Nanobody mutations against a Bacillaceae anti-sigma-factor antagonist

The site on this anti-sigma-factor antagonist posed a problem of mixed chemistry. Acidic and basic residues lay close beside hydrophobic helical surface, so a nanobody (VHH) had to cover nonpolar side chains while finding partners for nearby charges. All structures and binding effects described here were predicted by computation, and none was measured at the bench.

Target sequence: MNGTIKPLNRGAAIRFPVKDDIRDIVDFRSAMLDRIEKGETYLTVDMSDTLVVDSAGLGILVTGYKRLQEKGGHLIIRGVRNSVKETFVQARLSDIFTFQ

Starting nanobody: QVQLVESGGGLVQAGDSLRLSCAASGLTFSSNAMGWFRQAPGREREFVASIRRNGGTSYGTDSVKGRFAISRDNAKNTMYLQMNSLKPEDTAVYYCAAADVSGGLGADVYWGQGTQVTVSS

In silico complex, binder last:
Amino acid sequence: MNGTIKPLNRGAAIRFPVKDDIRDIVDFRSAMLDRIEKGETYLTVDMSDTLVVDSAGLGILVTGYKRLQEKGGHLIIRGVRNSVKETFVQARLSDIFTFQ
Amino acid sequence: QVQLVESGGGLVQAGDSLRLSCAASGLTFSSNAMGWFRQAPGREREFVASIRRNGGTSYGTDSVKGRFAISRDNAKNTMYLQMNSLKPEDTAVYYCAAADVSGGLGADVYWGQGTQVTVSS
Repeated sequence: MNGTIKPLNRGAAIRFPVKDDIRDIVDFRSAMLDRIEKGETYLTVDMSDTLVVDSAGLGILVTGYKRLQEKGGHLIIRGVRNSVKETFVQARLSDIFTFQ
Repeated sequence: QVQLVESGGGLVQAGDSLRLSCAASGLTFSSNAMGWFRQAPGREREFVASIRRNGGTSYGTDSVKGRFAISRDNAKNTMYLQMNSLKPEDTAVYYCAAADVSGGLGADVYWGQGTQVTVSS
């Protein structure tokens, strides 16, 4: 078992971008904005394929968190590997997200 | 202030070629992810091609691969889409897009106004 719990039945998870490819950035932002605009208050970001995240990648997640929090919502991060989890700890962001 | 301006669209016959240009101002090419998207009437926007900061490229569908080529000229701050062997199915408004990823992959995406490409049979 990879430690992932069943996502909330509020919508499918959105895959986190893994490269600086405009396709991935557009797809992620469009899916996030569409869900928030439709009034979803719980949004799950799937990081199971993410092996490394840098400050640029953390910035996307903070943006999503802030937009959901303005609507009383929550950002859930699923499938984060231990090595990636340490990046959140070092950036002092482990307390603002919900990890699954 | 970021501005993206597409040009080079038009009405052509099946089998013809067109070269689209996207001139950028207010951004630094070396820190941007860039690409082309298209939207036909009544359809969702479709990814066509991208070029990454390191020059690596990607293409949307197999039918686009081999017919279209994305490139960039950093000195002119301009991105291109060479479209060969055009088909009526390529008819769409073509948009260039850019994101300054130096501050993170959560950066805003900037879009041009679009240029119409119409391919008659």

Residues were numbered sequentially along each chain, not by an antibody scheme. In the starting model, the nanobody's CDR2 loop met target Asp20 and Asp21, and its framework residues Phe37, Phe47 and Trp111 covered the helix bearing target Ile22, Arg23 and Val26. CDR3 reached target Arg29 and Ile60. Each mutant was made from the running best, initially this design, and compared with it.

1. Under the mutation of aspartate 108 to glutamate in CDR3, the predicted interaction with the target was essentially unaffected. Binder Asp108 had formed a salt bridge with target Arg29, whereas the longer Glu108 only grazed it. Keeping the negative charge may have been enough, even without close pairing. The running best retained aspartate.

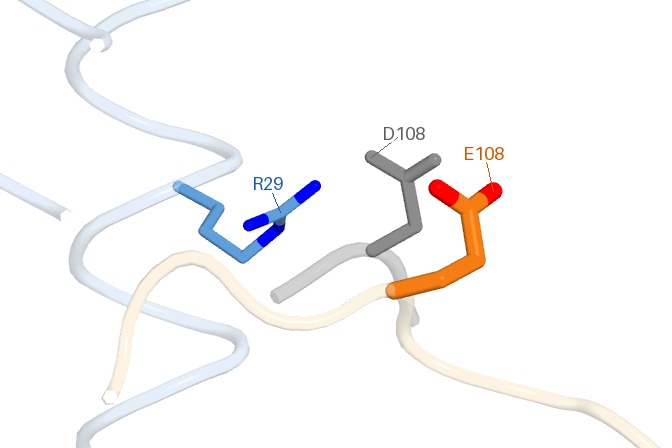
Aspartate 108 to glutamate beside target Arg29, with the old side chain gray, the new one orange and target residues blue. Here and below, any dashes link polar atoms that lie close in one sampled model; some don't hold up in repeat predictions, and the text doesn't count them.

2. When glycine 35 to threonine was modelled in CDR1, it came out far behind the running best. Binder Gly35 had made slight contact with target Ile22, and the mutant could not be placed reliably on the target. Glycine has no side chain, so the branched threonine probably took up room needed for a close approach.

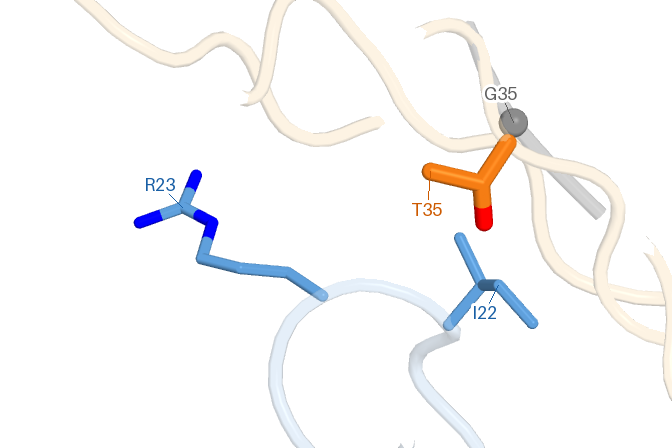
Glycine 35 to threonine, laid onto the earlier pose, with target Ile22 and Arg23.

3. Serine 50 to valine in CDR2 yielded a binder predicted to grip the target much less firmly. Binder Ser50 had hydrogen-bonded to target Asp21, and no dependable binding arrangement emerged with valine. Replacing the hydroxyl with a nonpolar branch likely deprived the carboxylate of a partner and may also have crowded it.

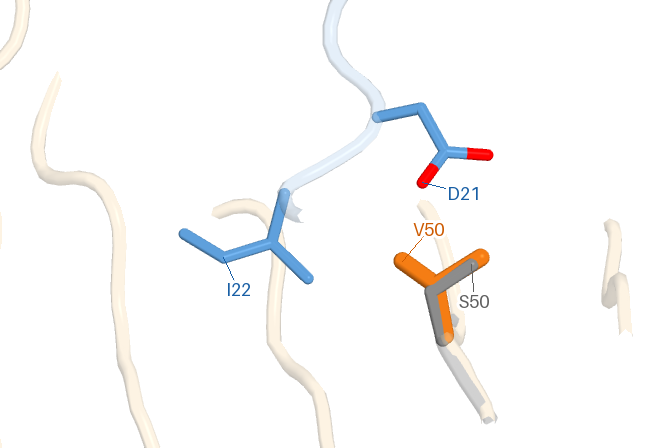
Serine 50 to valine, laid onto the earlier pose, with target Asp21 and Ile22.

4. In the leucine 105 to phenylalanine mutant, the computed interaction was preserved. In CDR3, binder Leu105 had rested against target Pro17, Asp20 and Ile60. The ring kept Pro17 and Asp20 but exchanged Ile60 for Lys19 and Ile25, apparently an even trade of packing surface. Leucine stayed.

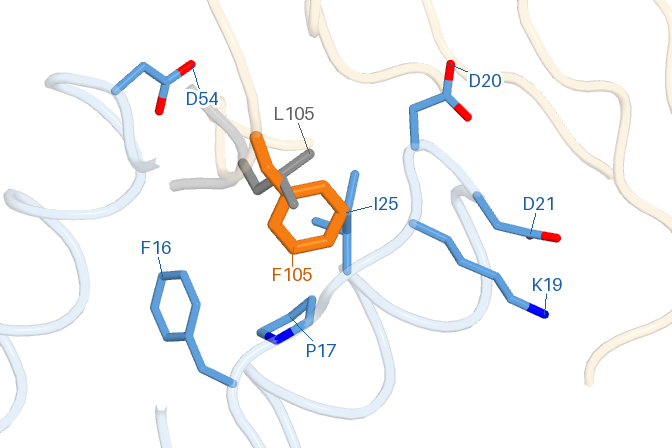
Leucine 105 to phenylalanine, with the old binder laid onto the new pose, near target Pro17, Lys19, Asp20 and Ile25.

5. With valine 109 to tryptophan in CDR3, the predicted interaction was strongly disfavoured. Binder Val109 had sat against target Val26, and the mutant's placement was uncertain. Both side chains are hydrophobic, so the likelier difficulty was fitting an indole where a compact valine had met the helix.

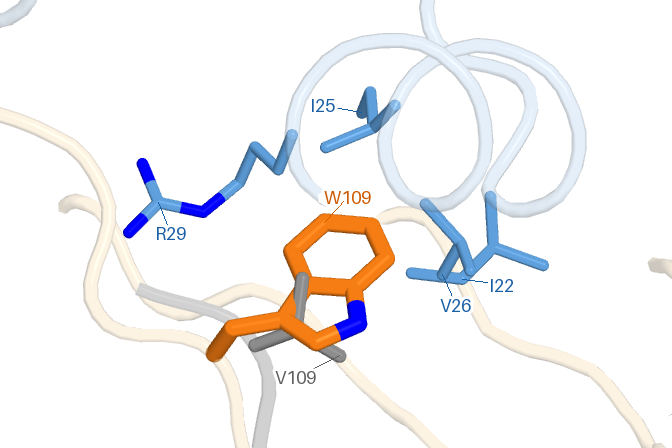
Valine 109 to tryptophan, laid onto the earlier pose, with target Ile22, Ile25, Val26 and Arg29.

6. Glycine 35 to isoleucine came out far behind the running best in the prediction. The light contact of binder Gly35 with target Ile22 gave way to a complex that could not be modelled with confidence. Isoleucine might have suited that nonpolar neighbour chemically, but space seemed to be the limit.

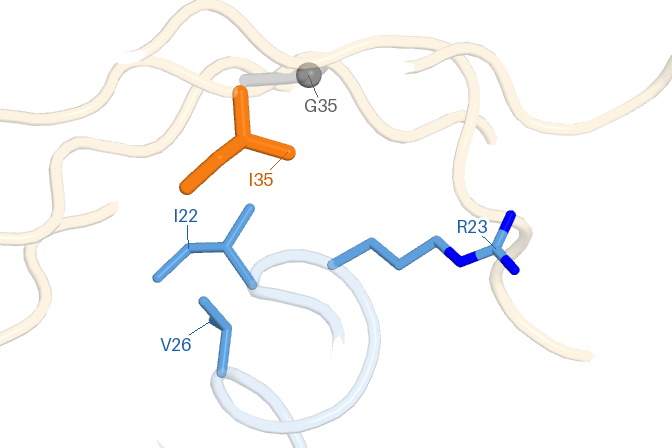
Glycine 35 to isoleucine near target Ile22, Arg23 and Val26.

7. Glycine 104 to threonine in CDR3 gave a binder expected to hold the target about as firmly as the running best. Binder Gly104 had brushed target Ala56, while Thr104 made no consistent contact. The position appeared to be peripheral, and the mutation was not carried forward.

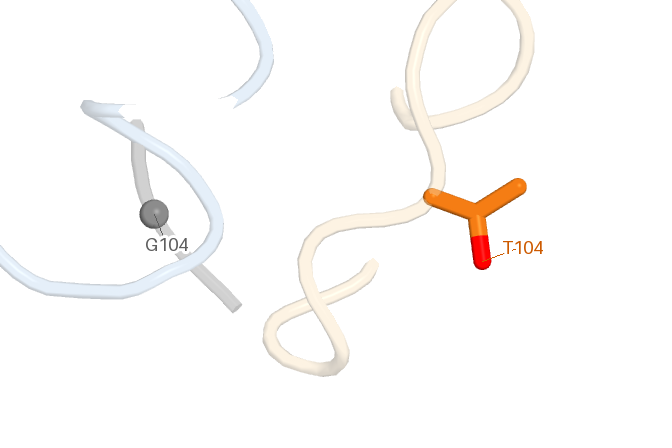
Glycine 104 to threonine, with the old binder laid onto the new pose and no target residue near enough to draw.

8. In the leucine 105 to tyrosine mutant, the modelled interaction was maintained. Binder Tyr105 left the leucine's partners, target Pro17, Asp20 and Ile60, and lay against target Val18, Lys19 and Val52. As with phenylalanine, a ring found other surface without a net gain, suggesting a loosely constrained position. Leucine was again retained.

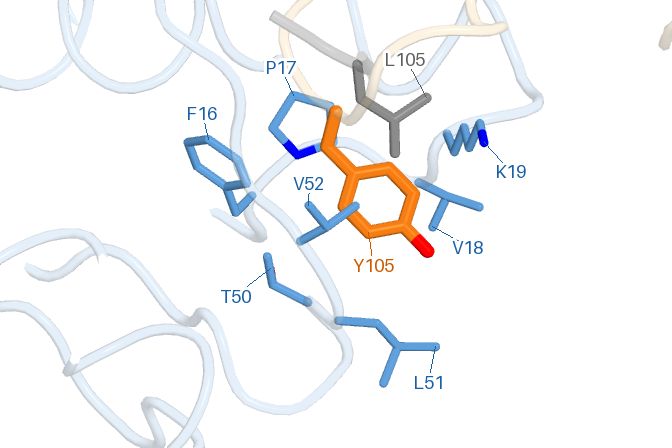
Leucine 105 to tyrosine, with the old binder laid onto the new pose, near target Val18, Lys19 and Val52.

9. Under aspartate 108 to tryptophan, predicted binding was heavily disfavoured. The mutation removed the binder carboxylate that had paired with target Arg29, and no trustworthy pose was found. Since glutamate had been tolerated, the loss of charge, the added bulk or both were plausible causes.

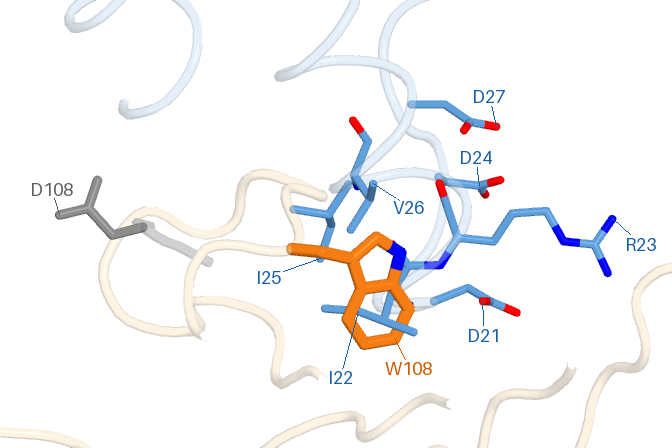
Aspartate 108 to tryptophan, laid onto the earlier pose, with target residues Asp21 through Asp27.

10. When alanine 33 to valine was modelled in CDR1, it came out level with the running best. Binder Val33 kept the alanine's contact with target Ile22 and also reached target Asp20 and Asp21. Elsewhere, binder Gly106 gained a backbone hydrogen bond with target Gly57. Placing nonpolar carbon against carboxylates may have offset these additions, and alanine stayed.

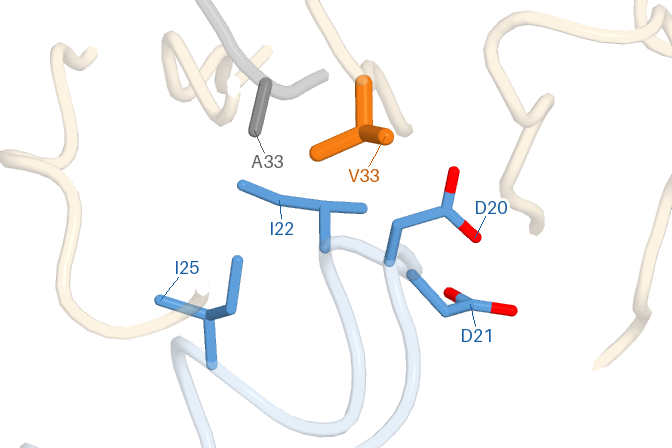
Alanine 33 to valine beside target Asp20, Asp21, Ile22 and Ile25.

11. Glycine 35 to tyrosine produced a binder with a far weaker predicted grip. Where binder Gly35 had just reached target Ile22, there was now an aromatic ring, and the complex had no well-defined arrangement. This fitted the inference that the position offered little room.

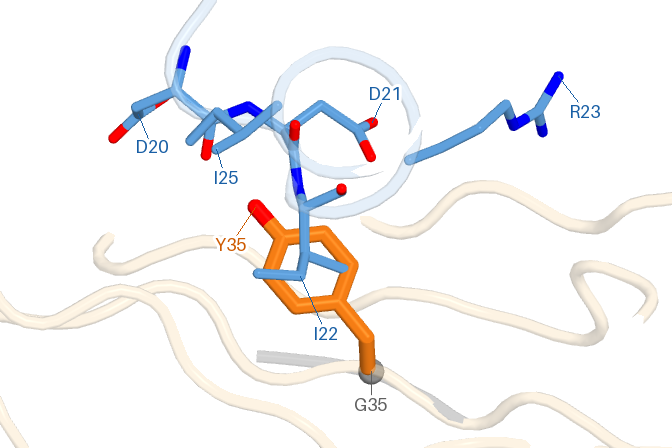
Glycine 35 to tyrosine, laid onto the earlier pose, with target Asp20, Asp21, Ile22, Arg23 and Ile25.

12. In the glycine 35 to leucine mutant, the computed interaction was greatly weakened. No reliable contacts replaced the glancing one between binder Gly35 and target Ile22. Leucine branches farther from the backbone than threonine or isoleucine, so the position of the branch was unlikely to be the whole problem.

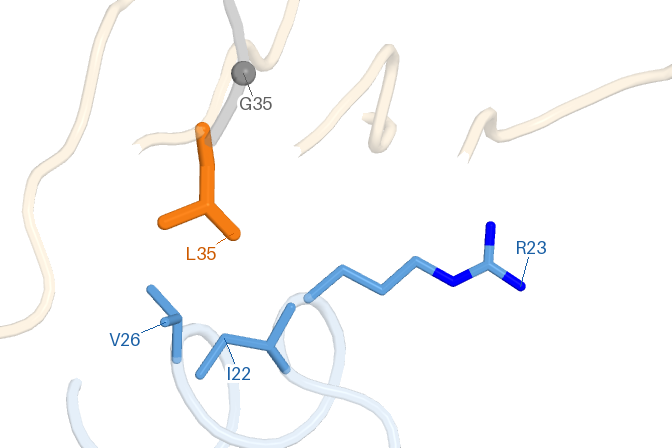
Glycine 35 to leucine near target Ile22, Arg23 and Val26.

13. With alanine 33 to proline, the predicted interaction was about unchanged. Binder Pro33 added target Asp20, Asp21 and Ile25 to the existing Ile22 contact, and the nanobody shifted. Binder Arg53 gained a salt bridge with target Asp54, and binder Val101 met target Ala56. The contacts did not explain why no benefit followed, and proline was not adopted.

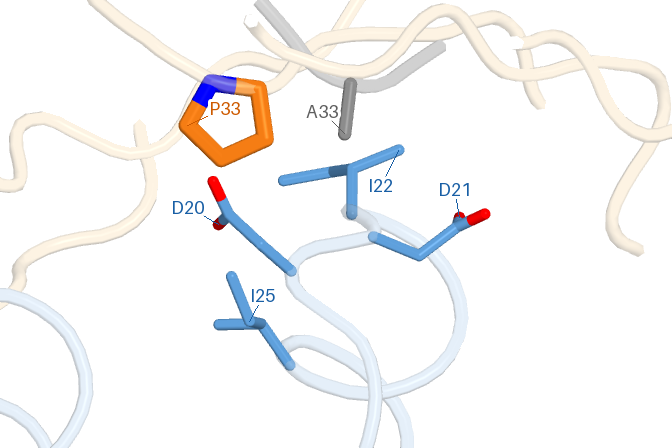
Alanine 33 to proline beside target Asp20, Asp21, Ile22 and Ile25.

14. Once modelled, aspartate 108 to tyrosine fell far behind the running best. Tyrosine could not reproduce the salt bridge from binder Asp108 to target Arg29, and the mutant's position on the target was unresolved. Like tryptophan, it changed charge and size together, so the two effects could not be separated.

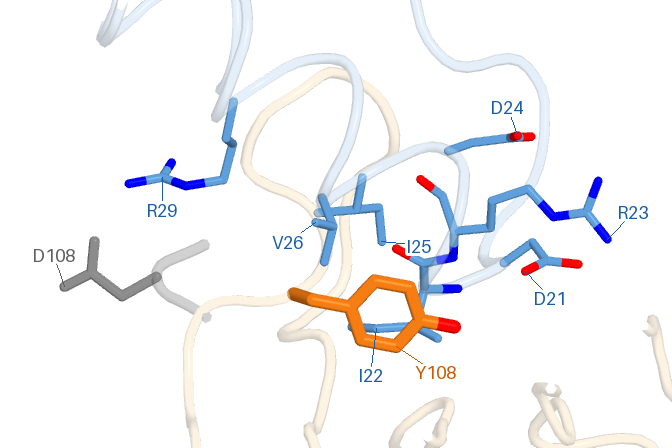
Aspartate 108 to tyrosine, laid onto the earlier pose, with target Asp21 through Val26 and Arg29.

15. Aspartate 100 to alanine in CDR3 yielded a binder predicted to grip the target more firmly. Binder Asp100 had made no lasting contact, and Ala100 only skimmed target Ala56. The pose moved, however: binder Arg53 paired with target Asp54, while binder Val101 and Ala107 settled against target Ser55 and Ala56, respectively. Removing a charge with no target partner may have let the loop sit closer. This mutant became the running best.

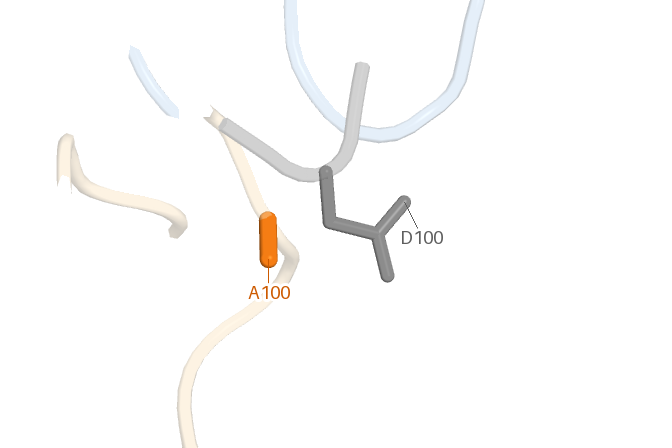
Aspartate 100 to alanine, with the old binder laid onto the new pose and no target residue near enough to draw.

16. In the glycine 35 to serine mutant, made with Ala100 in place, the predicted interaction was severely weakened. Binder Gly35 had lain at the edge of contact with target Ile22, and even this small replacement left no credible pose. Either very little space was available or the nanobody depended on glycine's backbone freedom here.

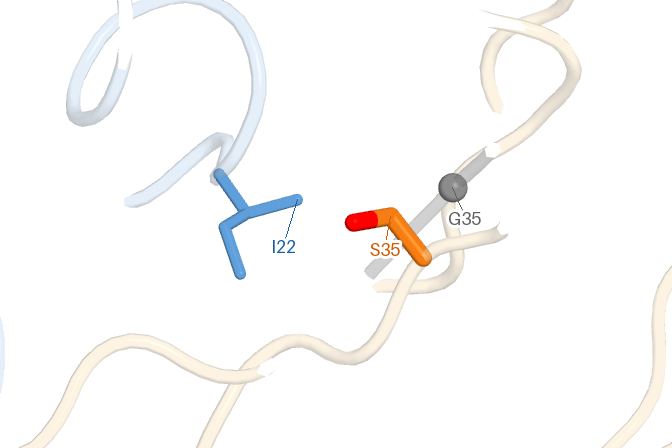
Glycine 35 to serine next to target Ile22.

17. Under arginine 53 to isoleucine in CDR2, computed binding was largely unaffected. Binder Arg53 had packed against and formed salt bridges with target Asp20 and Asp54. Ile53 lost both bridges but kept the packing and backbone hydrogen bond to Asp20, which binder Ala33 now also touched. The charge appeared dispensable, perhaps because water competes well with surface ion pairs. Arginine remained in the running best.

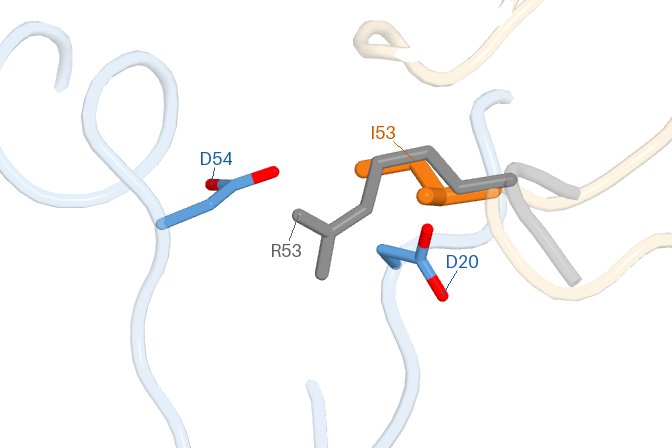
Arginine 53 to isoleucine with target Asp20 and Asp54.

18. When glycine 106 to alanine was modelled in CDR3, it came out ahead of the running best. Binder Gly106 had lightly touched target Gly59 and Val62. Ala106 extended this faint contact to target Thr63 and Lys66, and binder Ala107 gained packing against target Ile60. The methyl group may have steadied the loop along this helix. Ala106 was carried forward with Ala100.

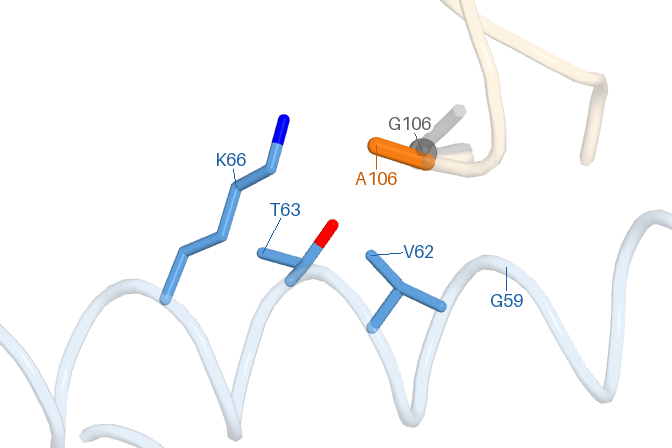
Glycine 106 to alanine with target Gly59, Val62, Thr63 and Lys66.

19. Arginine 53 to glutamine gave a binder expected to hold the target more firmly. Binder Gln53 gave up the arginine's packing and salt bridges with target Asp20 and Asp54, keeping only the backbone hydrogen bond to Asp20. Binder Ala106 now packed against target Val62. A neutral polar side chain may have allowed better seating, although the contacts did not fully explain the gain and isoleucine had been tried before Ala106 was present. This mutant became the running best.

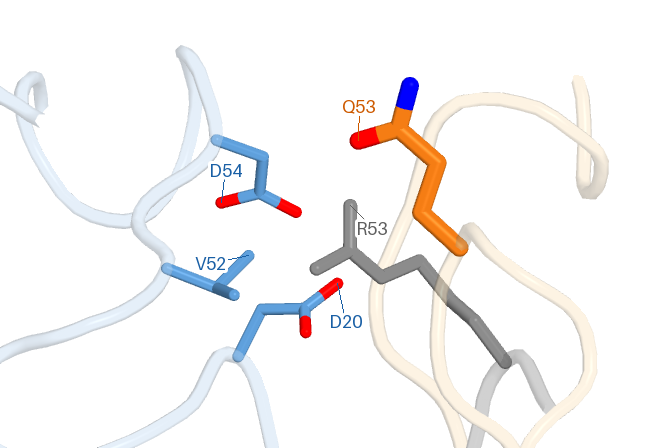
Arginine 53 to glutamine with target Asp20, Val52 and Asp54.

The best design overall combined arginine 53 to glutamine, aspartate 100 to alanine and glycine 106 to alanine. Its predicted binding was far better than that of the starting nanobody, and its interface was modelled with confidence.

Final nanobody: QVQLVESGGGLVQAGDSLRLSCAASGLTFSSNAMGWFRQAPGREREFVASIRQNGGTSYGTDSVKGRFAISRDNAKNTMYLQMNSLKPEDTAVYYCAAAAVSGGLAADVYWGQGTQVTVSS

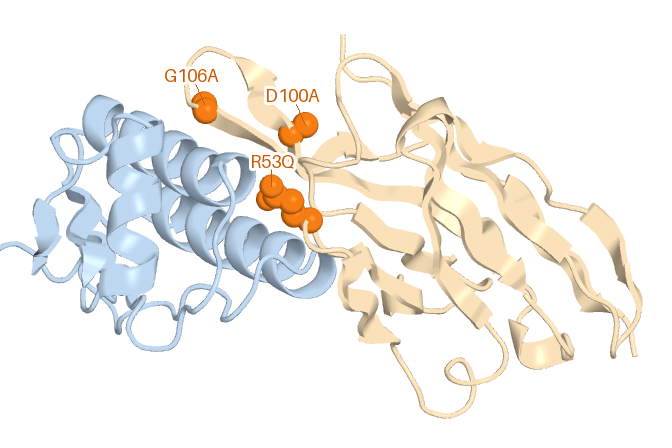
The whole final complex, with the target pale blue, the binder pale orange and side chains that differ from the start as orange spheres.

At the target's acidic loop, the predictions favoured hydrogen-bond donors. Binder Ser50 and Ser58 bonded to target Asp21, binder Arg52 paired with target Asp20 despite nearby target Lys19, and binder Gln53 held Asp20 through a backbone hydrogen bond. More positive charge was not needed at position 53, while valine at 50 was costly.

Along the adjoining helix, the predictions favoured close nonpolar packing with an acidic partner for target Arg29, supplied by binder Asp108. Binder Ala33, Phe37, Phe47, Ala99, Val109 and Trp111 together covered target Ile22, Arg23, Ile25 and Val26, although the framework residues were never varied. Against the other helix, small residues were preferred: binder Ala106 met target Val62, and binder Ala107 lay against target Ala56 and Gly59 while its backbone bonded to Gly59 and Thr63. Binder Leu105 ended up against target Val62 and Leu93, and alanine served better than aspartate at binder position 100.

The predictions argued against replacing binder Gly35, putting an aromatic residue at 108 or enlarging 109 to tryptophan. The larger side chains tried at 33, 104 and 105 were tolerated but brought no expected gain in binding.